# Mutational analysis of an antibody Fv against a putative pre-16S rRNA nuclease

The target was the putative pre-16S rRNA nuclease of Pseudomonas aeruginosa: MASDKPLRLLLGFDYGTRQIGVAVGQAVTGQARELCVLKAQNGVPDWNRVEALIKEWQPDAIVVGLPLNMDGSPSEMSERAEKFGRRLNGRFNLPVFTHDERLTTYAAKGERLAQGQRDGYRERPVDALAAALLLEGWLAEHPD

The starting antibody Fv had these variable domains: VH: QVQLQESGPGLVKPSETLSLTCTVSGFSLSSSEMHWVRQAPGKGLEWLGVINSGGSTEYNTPFTSRLTISVDTSKNQFSLKLSSVTAADTAVYYCARRESSALGHWGQGTLVTVSS VL: EIVLTQSPDFQSVTPKEKVTITCRASQSVFNDLHWYQQKPDQSPKLLIKHASYLASGIPSRFSGSGSGTDFTLTINSLEAEDAATYYCQQGLRLPYTFGQGTKLEIK

Here is the predicted structure of the unmutated complex.
Amino acid sequence: MASDKPLRLLLGFDYGTRQIGVAVGQAVTGQARELCVLKAQNGVPDWNRVEALIKEWQPDAIVVGLPLNMDGSPSEMSERAEKFGRRLNGRFNLPVFTHDERLTTYAAKGERLAQGQRDGYRERPVDALAAALLLEGWLAEHPD
Amino acid sequence: QVQLQESGPGLVKPSETLSLTCTVSGFSLSSSEMHWVRQAPGKGLEWLGVINSGGSTEYNTPFTSRLTISVDTSKNQFSLKLSSVTAADTAVYYCARRESSALGHWGQGTLVTVSS
Amino acid sequence: EIVLTQSPDFQSVTPKEKVTITCRASQSVFNDLHWYQQKPDQSPKLLIKHASYLASGIPSRFSGSGSGTDFTLTINSLEAEDAATYYCQQGLRLPYTFGQGTKLEIK
């Protein structure tokens, strides 16, 4: 399988209709960090800015968070996020995975968001931190 | 408390394989990774590679053909093998544990001399 | 690969003086820049993480600043035990890379 090399670097997206958080993660360490927030109009970002991020970081794959209902059924937002993932795949020819945001603990998300605010300076947008947390959650479930 | 201890032979002949072990305690290996760094005498620090508990690795580009890093979670050990060594591989070798994106805990280091 | 360039390579300093060491990255590393101290015959010791946060047990005379590409390590009142080599390291991308080091000696 000619394309069966390990994933090394990934982008994560916290999809929203007004703002989309973006993070980058390293597969071997399972660590992710916030990159930026993209403005969106009715769920559509500036695709030139998305392309610029992909060119800069050259990820091997993408992870998109799915905000499912608590019972695991699709929500309107999770269906929009899945469609956004298909658009990423179609535009950039990169594998796109989804991550059930219920698997990311609410306590860990809250604590890390509060930690970022308490570290003395509000330099990082909240949505970009949420993207980092979902990406770390996906990496924790896929250690290889 | 976190402890890291490198061990292995101090002298290796040219063209042979350098083998080192890092024995760890004070943290769980099931969700960890270990980094290897070396330092030639009087020189700076050189990152060699990393392995996670699942066996996934990433190596610094100059070493991809000669370096093998492995893990044995049942023995709390990480291992490094560097094949086809030359005098340029003489260095102190460290294992180190990540803290965030820094290397927060380092072993004491072990000197490996490559000589006939 | 992200290259880190330290300045100066070497500095001879008088105790109690203020010392400044710089590190420049070839591209932005945000705040993923860390500082280490290495005394002779010892392993490196983490001093400052994420540009400005003191690692556990490090004396308050050490401080760090900067973001993006330009970073500074400061020792406010140099003590004799601070004679060491200091390295910066970026953690944004693998391979991790280190600056070439800055050796401090006591006059």
């Amino acid at each position: 399988m000619a394309s069966d090399k390990p994933l090394r670097l990934l982008l994560g997206f916290d999809y929203g209709t007004r703002q989309i958080g973006v993070a980058v993660g390293q597969a071997v360490t399972g660590q992710a960090r916030e990159l930026c927030v993209l403005k969106a109009q009715n769920g559509v970002p500036d695709w030139n800015r998305v392309e610029a991020l992909i060119k800069e970081w050259q990820p091997d794959a993408i992870v998109v968070g799915l905000p499912l209902n608590m019972d695991g059924s699709p929500s309107e937002m999770s269906e929009r996020a899945e469609k956004f993932g298909r658009r990423l795949n179609g535009r950039f020819n990169l594998p796109v995975f989804t991550h059930d945001e219920r698997l990311t603990t609410y306590a860990a998300k809250g604590e890390r968001l509060a930690q970022g605010q308490r570290d003395g300076y509000r330099e990082r947008p909240v949505d970009a931190l949420a993207a980092a947390l979902l990406l770390e959650g996906w990496l924790a479930e896929h250690p290889d | 408390q976190v402890q890291l201890q490198e061990s292995g032979p101090g002298l290796v002949k040219p063209s042979e394989t350098l083998s080192l072990t890092c024995t760890v305690s004070g943290f769980s290996l099931s969700s960890s990774e270990m980094h290897w760094v070396r330092q030639a005498p009087g020189k700076g620090l050189e990152w060699l590679g990393v392995i996670n508990s699942g066996g996934s690795t990433e190596y610094n580009t100059p070493f991809t053909s000669r370096l093998t890093i492995s893990v044995d979670t049942s023995k709390n050990q990480f291992s490094l093998k560097l094949s086809s060594v030359t005098a340029a591989d003489t260095a102190v070798y460290y294992c180190a544990r990540r803290e965030s994106s820094a290397l927060g805990h380092w072993g004491q280091g072990t000197l490996v001399t490559v000589s006939s | 690969e992200i290259v880190l360039t330290q300045s100066p390579d070497f500095q001879s300093v008088t105790p109690k003086e203020k010392v400044t060491i710089t590190c420049r990255a070839s591209q932005s590393v945000f705040n993923d820049l860390h500082w280490y101290q290495q005394k002779p015959d010892q392993s490196p010791k983490l001093l400052i993480k994420h540009a400005s946060y003191l690692a556990s047990g490090i004396p308050s005379r050490f401080s760090g600043s900067g973001s993006g590409t330009d970073f500074t390590l400061t020792i406010n009142s140099l003590e004799a035990e601070d004679a060491a080599t200091y390295y910066c390291q970026q953690g944004l991308r693998l391979p991790y890379t280190f600056g070439q080091g800055t050796k401090l000696e006591i006059k």

Numbering is sequential along each chain, and antibody residues are marked heavy-chain or light-chain. All structures and effects on binding described here were predicted by computation, and none was measured.

The site included target V28 and T29 in a helix, Q26, Q31, R33 and L35 in strands, and E56 and W57 in another helix. Heavy-chain E33 lay against target T29, while CDR-H2 covered V28 and reached the target's loop residues R8 and P143. Light-chain F30 rested on target R33 and L35, light-chain D32 formed a salt bridge with R33, and light-chain Y53 met target D119. CDR-L3 ran across target Q26, E56 and W57. Each mutant was made from the current lead and compared with it, beginning with this design.

Mutant 1. Heavy-chain S53T and E58T were combined in CDR-H2. S53 had no lasting contact with the target, whereas E58 formed a salt bridge with target R8. The pair was predicted to weaken binding, and the antibody could not be placed reliably. Threonine is short and neutral, so loss of the charge pair was a plausible cause, although this mutant did not separate the two mutations.

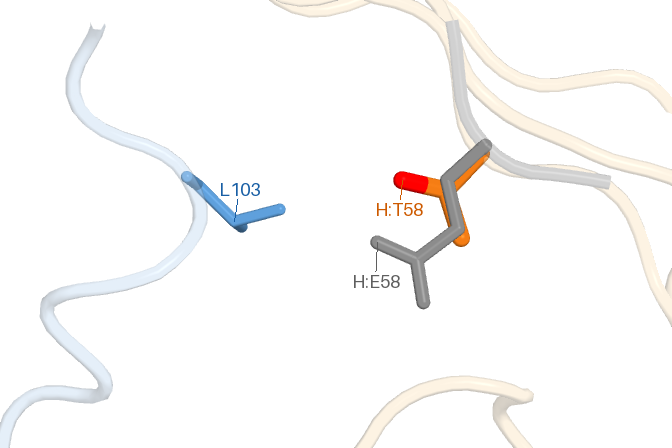
Heavy-chain E58T is shown near target L103, with the old binder laid onto the new pose, the old side chain in gray, the new in orange and the target in blue. Only one of the repeated predictions is pictured each time, with dashes for its possible hydrogen bonds; the text counts only contacts that most of the models share.

Mutant 2. Heavy-chain E58T was next paired with heavy-chain S56I, replacing both the partner of target R8 and a serine hydrogen-bonded to the backbone of target P143. The calculation disfavored the combination and left its binding geometry uncertain. Isoleucine has no hydroxyl, so both polar anchors may have been lost.

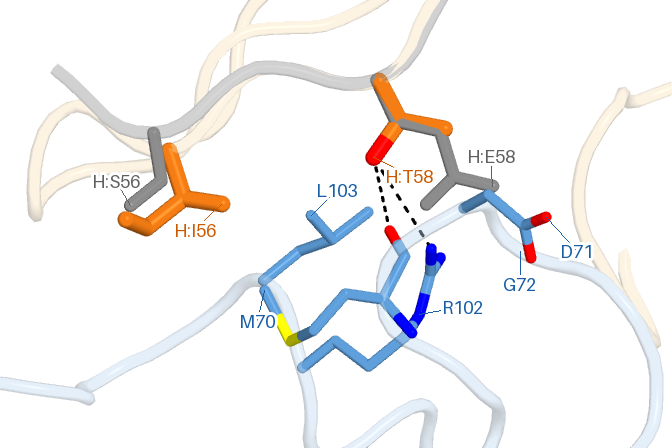
Heavy-chain E58T and S56I are shown with target M70, D71, G72, R102 and L103, the old binder overlaid on the new pose.

Mutant 3. Heavy-chain E58A alone cut the glutamate facing target R8 back to a methyl group. Predicted binding weakened. No dependable model of the complex emerged, but the single mutation suggested that the glutamate's charge, its reach or both mattered.

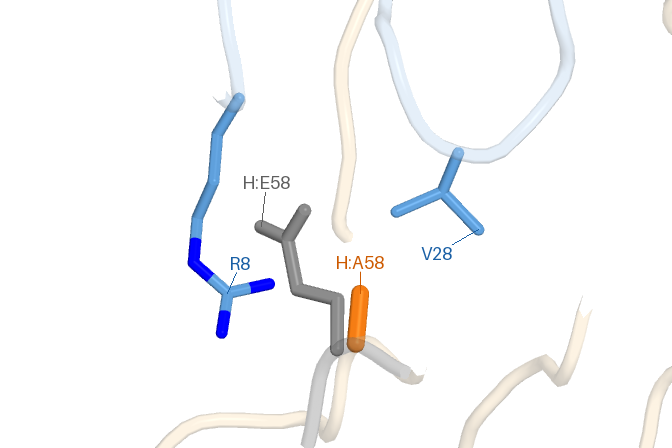
Heavy-chain E58A is shown with target R8 and V28.

Mutant 4. Heavy-chain E58W exchanged the same salt-bridging residue for a large aromatic one. This was also disfavored, and the new contacts could not be assigned. Tryptophan can stack against arginine, but here it appeared to be a poor substitute for a negative charge.

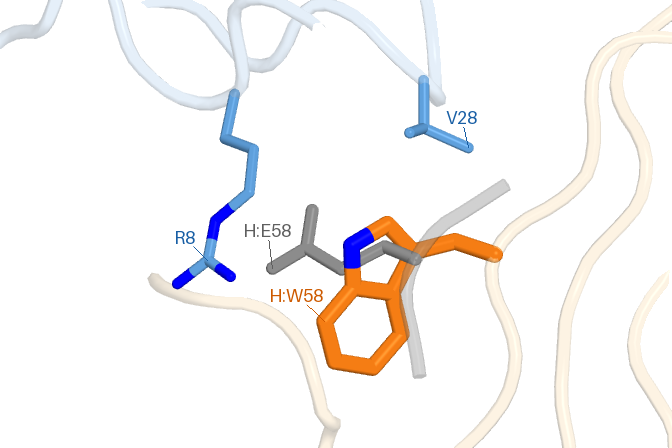
Heavy-chain E58W appears beside target R8 and V28.

Mutant 5. Light-chain N31W enlarged a CDR-L1 residue that only grazed target R33. The mutation was predicted to weaken binding. The orientation of the antibody was doubtful, so a poor fit between the bulky ring and this charged surface was only one possible explanation.

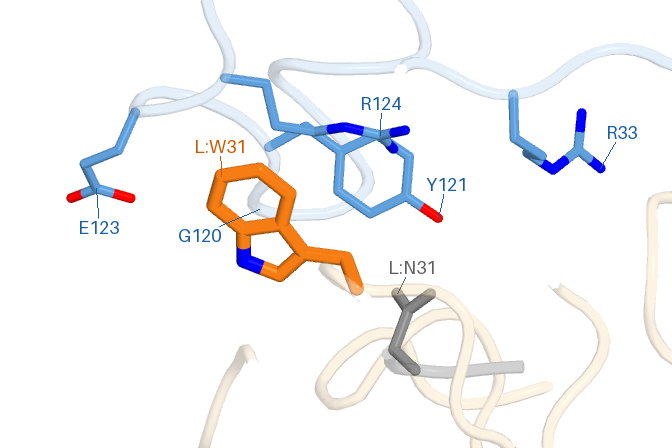
Light-chain N31W is drawn with target R33, G120, Y121, E123 and R124.

Mutant 6. Heavy-chain T57A removed the hydroxyl and branching from a CDR-H2 residue in marginal contact with target V28. The calculation disfavored it and gave no trustworthy complex. So slight a contact did not explain the result, though threonine may have supported the local backbone shape.

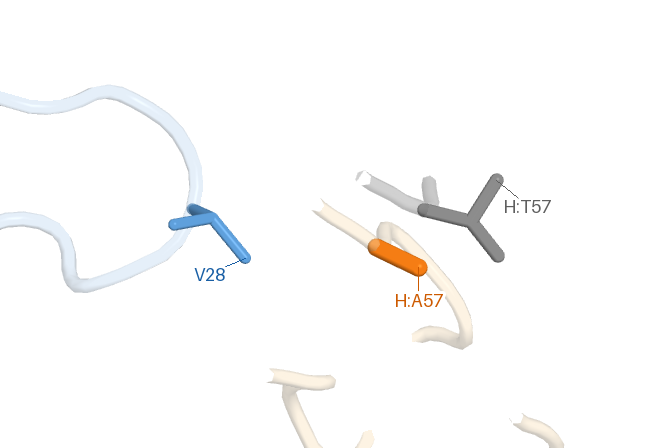
Heavy-chain T57A is shown with target V28.

Mutant 7. Heavy-chain E58T was made by itself, replacing the acid paired with target R8. Weaker binding was predicted, again without a well-defined arrangement of the partners. This mutation was therefore unfavorable alone and could have accounted for mutants 1 and 2, leaving the effects of heavy-chain S53T and S56I unresolved.

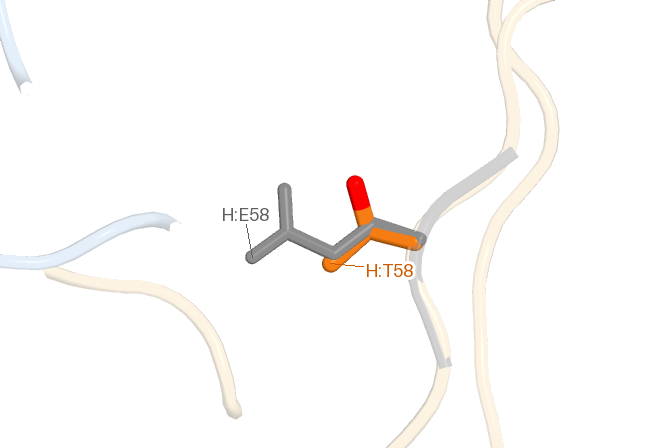
Heavy-chain E58T is shown with the old binder overlaid on the new pose and no target residue close enough to draw.

Mutant 8. Heavy-chain N52W replaced a CDR-H2 asparagine that sat against target V28 and hydrogen-bonded to the backbones of V28 and P143. The mutant was disfavored, so the starting design remained the current lead. Its interface was unresolved, but a large indole probably could not reproduce the compact amide's link between two stretches of target backbone.

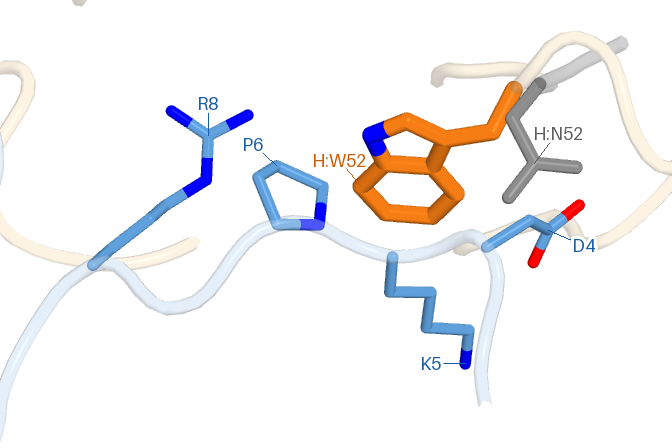
Heavy-chain N52W is shown with target D4, K5, P6 and R8, the old binder overlaid on the new pose.

Mutant 9. Light-chain N31D and Y96W were introduced together. N31 only brushed target R33, and Y96, in CDR-L3, had no persistent target contact. The pair was predicted to strengthen binding greatly and became the current lead. Light-chain D31 formed salt bridges with target R33 and R124, while W96 made no regular contact. Elsewhere, heavy-chain E58 settled against target V28 and light-chain S67 hydrogen-bonded to target E123. Aspartate adds negative charge with almost no change in size, which likely suited the arginines, but its contribution was not isolated from that of the tryptophan.

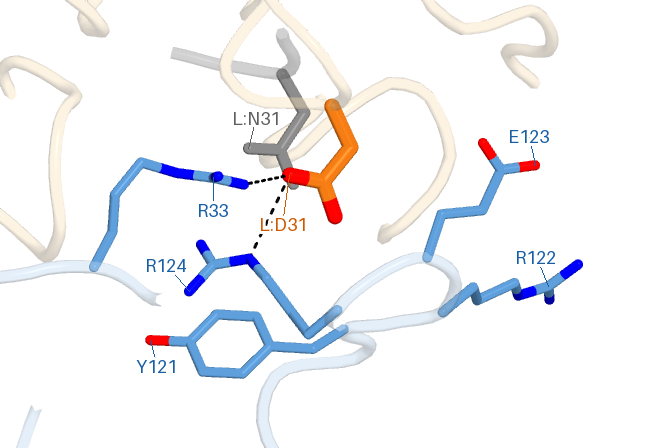
Light-chain N31D is drawn with target R33, Y121, R122, E123 and R124.

Mutant 10. Light-chain G91S added a small side chain at a CDR-L3 position that did not consistently touch the target. Predicted binding was essentially unchanged, and the mutation was not kept. The serine likewise made no stable contact. Heavy-chain S100 gained a hydrogen bond to target D119 while light-chain D32 lost its packing against target R33, changes that may have offset each other.

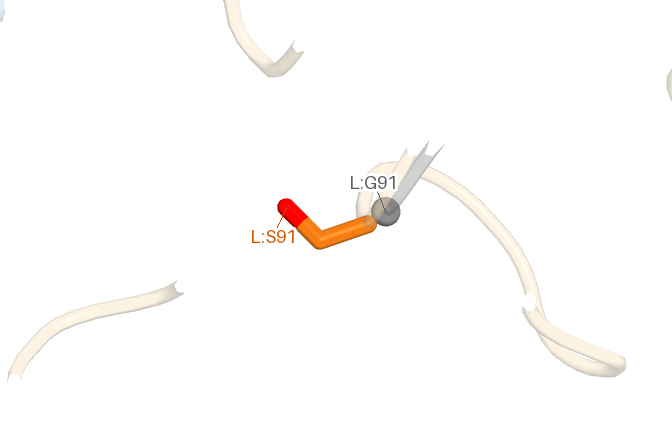
Light-chain G91S is shown with no target residue near enough to draw.

Mutant 11. Heavy-chain R98Q replaced a CDR-H3 arginine that lay against target Q31. The calculation favored this mutant, making it the current lead. The glutamine packed against target T29 and hydrogen-bonded to its backbone. Heavy-chain N52 and S56 regained hydrogen bonds to the backbone of target P143, and light-chain L94 reached T29, although some light-chain contacts with target R33, Y121 and E123 were lost. A shorter, neutral side chain may have let the heavy-chain loops seat more closely on the helix.

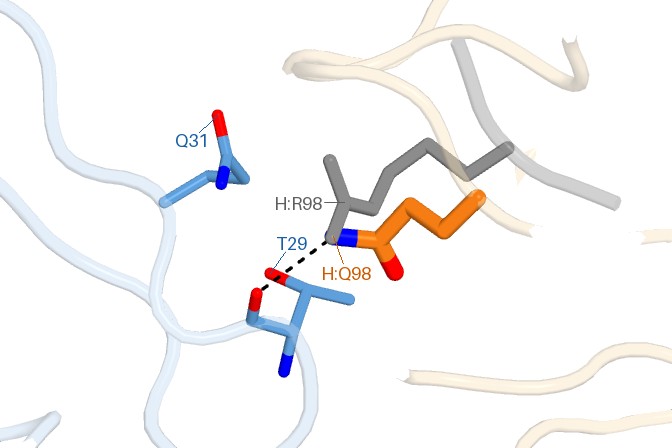
Heavy-chain R98Q appears with target T29 and Q31.

Mutant 12. Light-chain G91S was made again in the new lead, where the glycine now lightly touched target Q26. It was predicted to strengthen binding slightly and was carried forward. The serine's backbone hydrogen-bonded to Q26, as did light-chain W96. Light-chain R93 gained a salt bridge with target E56, while light-chain L94 left target T29. Serine may have steadied the loop by being less flexible than glycine, and comparison with mutant 10 suggested that this small benefit depended on heavy-chain Q98.

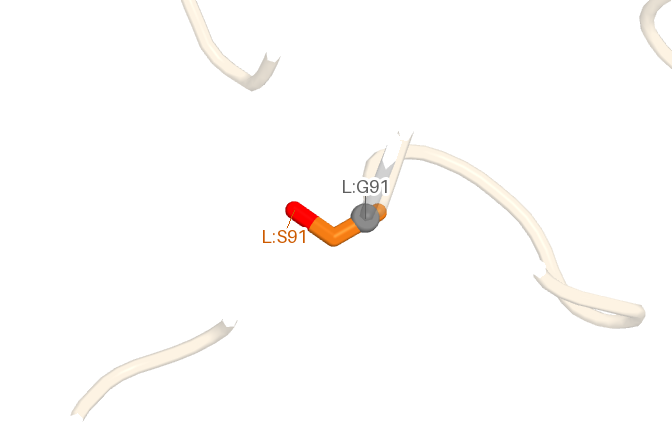
Light-chain G91S is shown with the old binder overlaid on the new pose and no target residue within drawing range.

Mutant 13. Light-chain S91L put a larger, nonpolar side chain on the residue whose backbone bonded to target Q26. The calculation showed no clear preference, and serine was retained. Leucine kept the backbone bond, consistent with a contact that needed no hydroxyl. New hydrogen bonds from heavy-chain S56 to target D144 and heavy-chain S100 to target Q31 may have been balanced by two costs: light-chain W96 lost its bond to Q26, and light-chain D31 approached the similarly charged target D119.

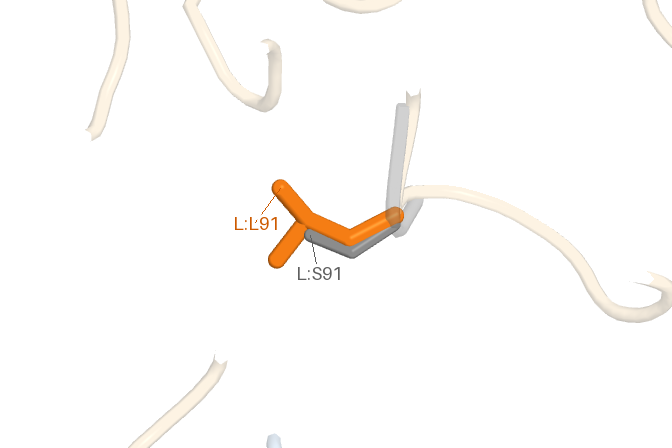
Light-chain S91L is shown with no target residue close enough to include.

Mutant 14. Heavy-chain E58W was combined with light-chain R93L. E58 had paired with target R8 and packed against R8 and V28, while R93 had paired with target E56 and rested on W57. The double mutant was predicted to weaken binding and was set aside. The tryptophan still lay against R8, but the leucine only skimmed target L9, Q26 and W57. Other light-chain packing on target L35, W57 and Q26 disappeared, although heavy-chain S31 and S32 gained hydrogen bonds to target K109. Losing both salt bridges was the likely cause, with the share of each unknown.

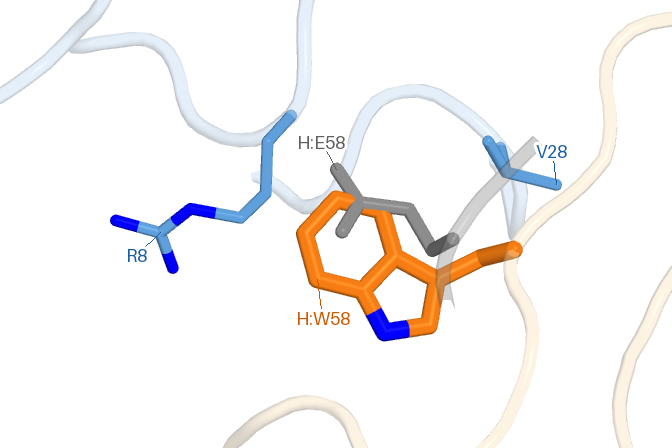
Heavy-chain E58W is drawn with target R8 and V28.

Mutant 15. Heavy-chain G54A added a methyl group to a CDR-H2 glycine at the fringe of target P143 and D144. Computed binding stayed about the same, and the current lead stood. The alanine packed against P143, heavy-chain S100 hydrogen-bonded to target Y121, and light-chain D31 recovered a salt bridge with target R124. These gains may have been offset by repulsion as heavy-chain E99 neared target D119.

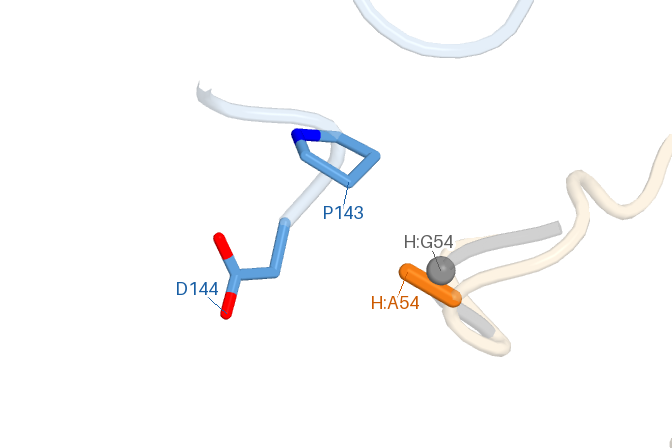
Heavy-chain G54A is shown with target P143 and D144, the old binder overlaid on the new pose.

Mutant 16. Heavy-chain Q98R and A102L were made together in CDR-H3. Q98 had packed against target T29 and bonded to its backbone, whereas A102 had no sustained target contact. The calculation strongly disfavored the pair. The antibody shifted, with the arginine hydrogen-bonding to target Q31 and the leucine finding no stable partner. Hydrogen bonds from heavy-chain N52 and S56 to target P143, and from light-chain S91 to target Q26, were lost. New light-chain salt bridges to target R124 and D119 apparently did not compensate. The result agreed with mutant 11, although the leucine may have added to the penalty.

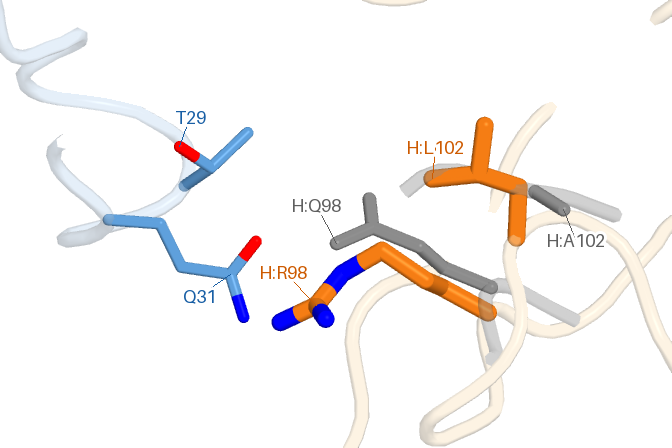
Heavy-chain Q98R and A102L are shown with target T29 and Q31, the old binder overlaid on the new pose.

The best design overall was mutant 12, which carried heavy-chain R98Q and light-chain N31D, G91S and Y96W and was predicted to bind far more strongly than the start. Its sequence was: VH: QVQLQESGPGLVKPSETLSLTCTVSGFSLSSSEMHWVRQAPGKGLEWLGVINSGGSTEYNTPFTSRLTISVDTSKNQFSLKLSSVTAADTAVYYCARQESSALGHWGQGTLVTVSS VL: EIVLTQSPDFQSVTPKEKVTITCRASQSVFDDLHWYQQKPDQSPKLLIKHASYLASGIPSRFSGSGSGTDFTLTINSLEAEDAATYYCQQSLRLPWTFGQGTKLEIK

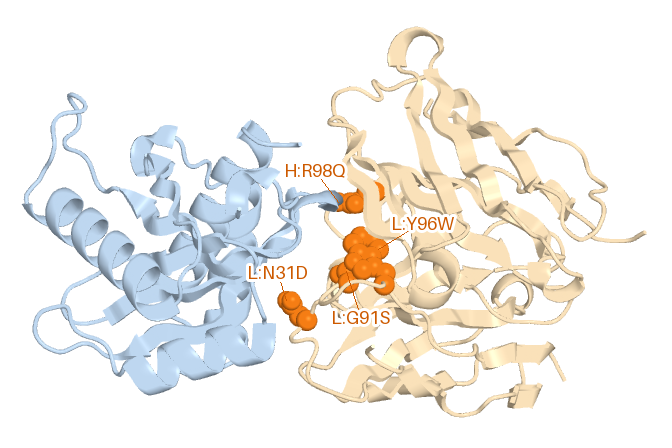
The final complex is shown with the target in pale blue, the binder in pale orange and the side chains that differ from the start as orange spheres.

Against this target, the predictions favored complementary charges: heavy-chain E58 opposite target R8, light-chain D31 and D32 opposite target R33, and light-chain R93 opposite target E56. Of these, only heavy-chain E58 was shown by single mutations to be preferred. Around target V28, T29 and P143, they favored neutral polar side chains able to bond to the backbone, namely heavy-chain N52, S56 and Q98. Light-chain F30 and L92 supplied nonpolar packing over target R33, L35 and W57. Target Q26 was held by light-chain L94, W96 and the CDR-L3 backbone, with serine or leucine serving about equally at light-chain position 91.

The predictions argued against replacing heavy-chain E58 with alanine, threonine or tryptophan, trimming heavy-chain T57 to alanine, placing tryptophan at heavy-chain 52 or light-chain 31, and using arginine at heavy-chain 98. Contacts gained at the edge of the site did not appear to make up for those lost at its center.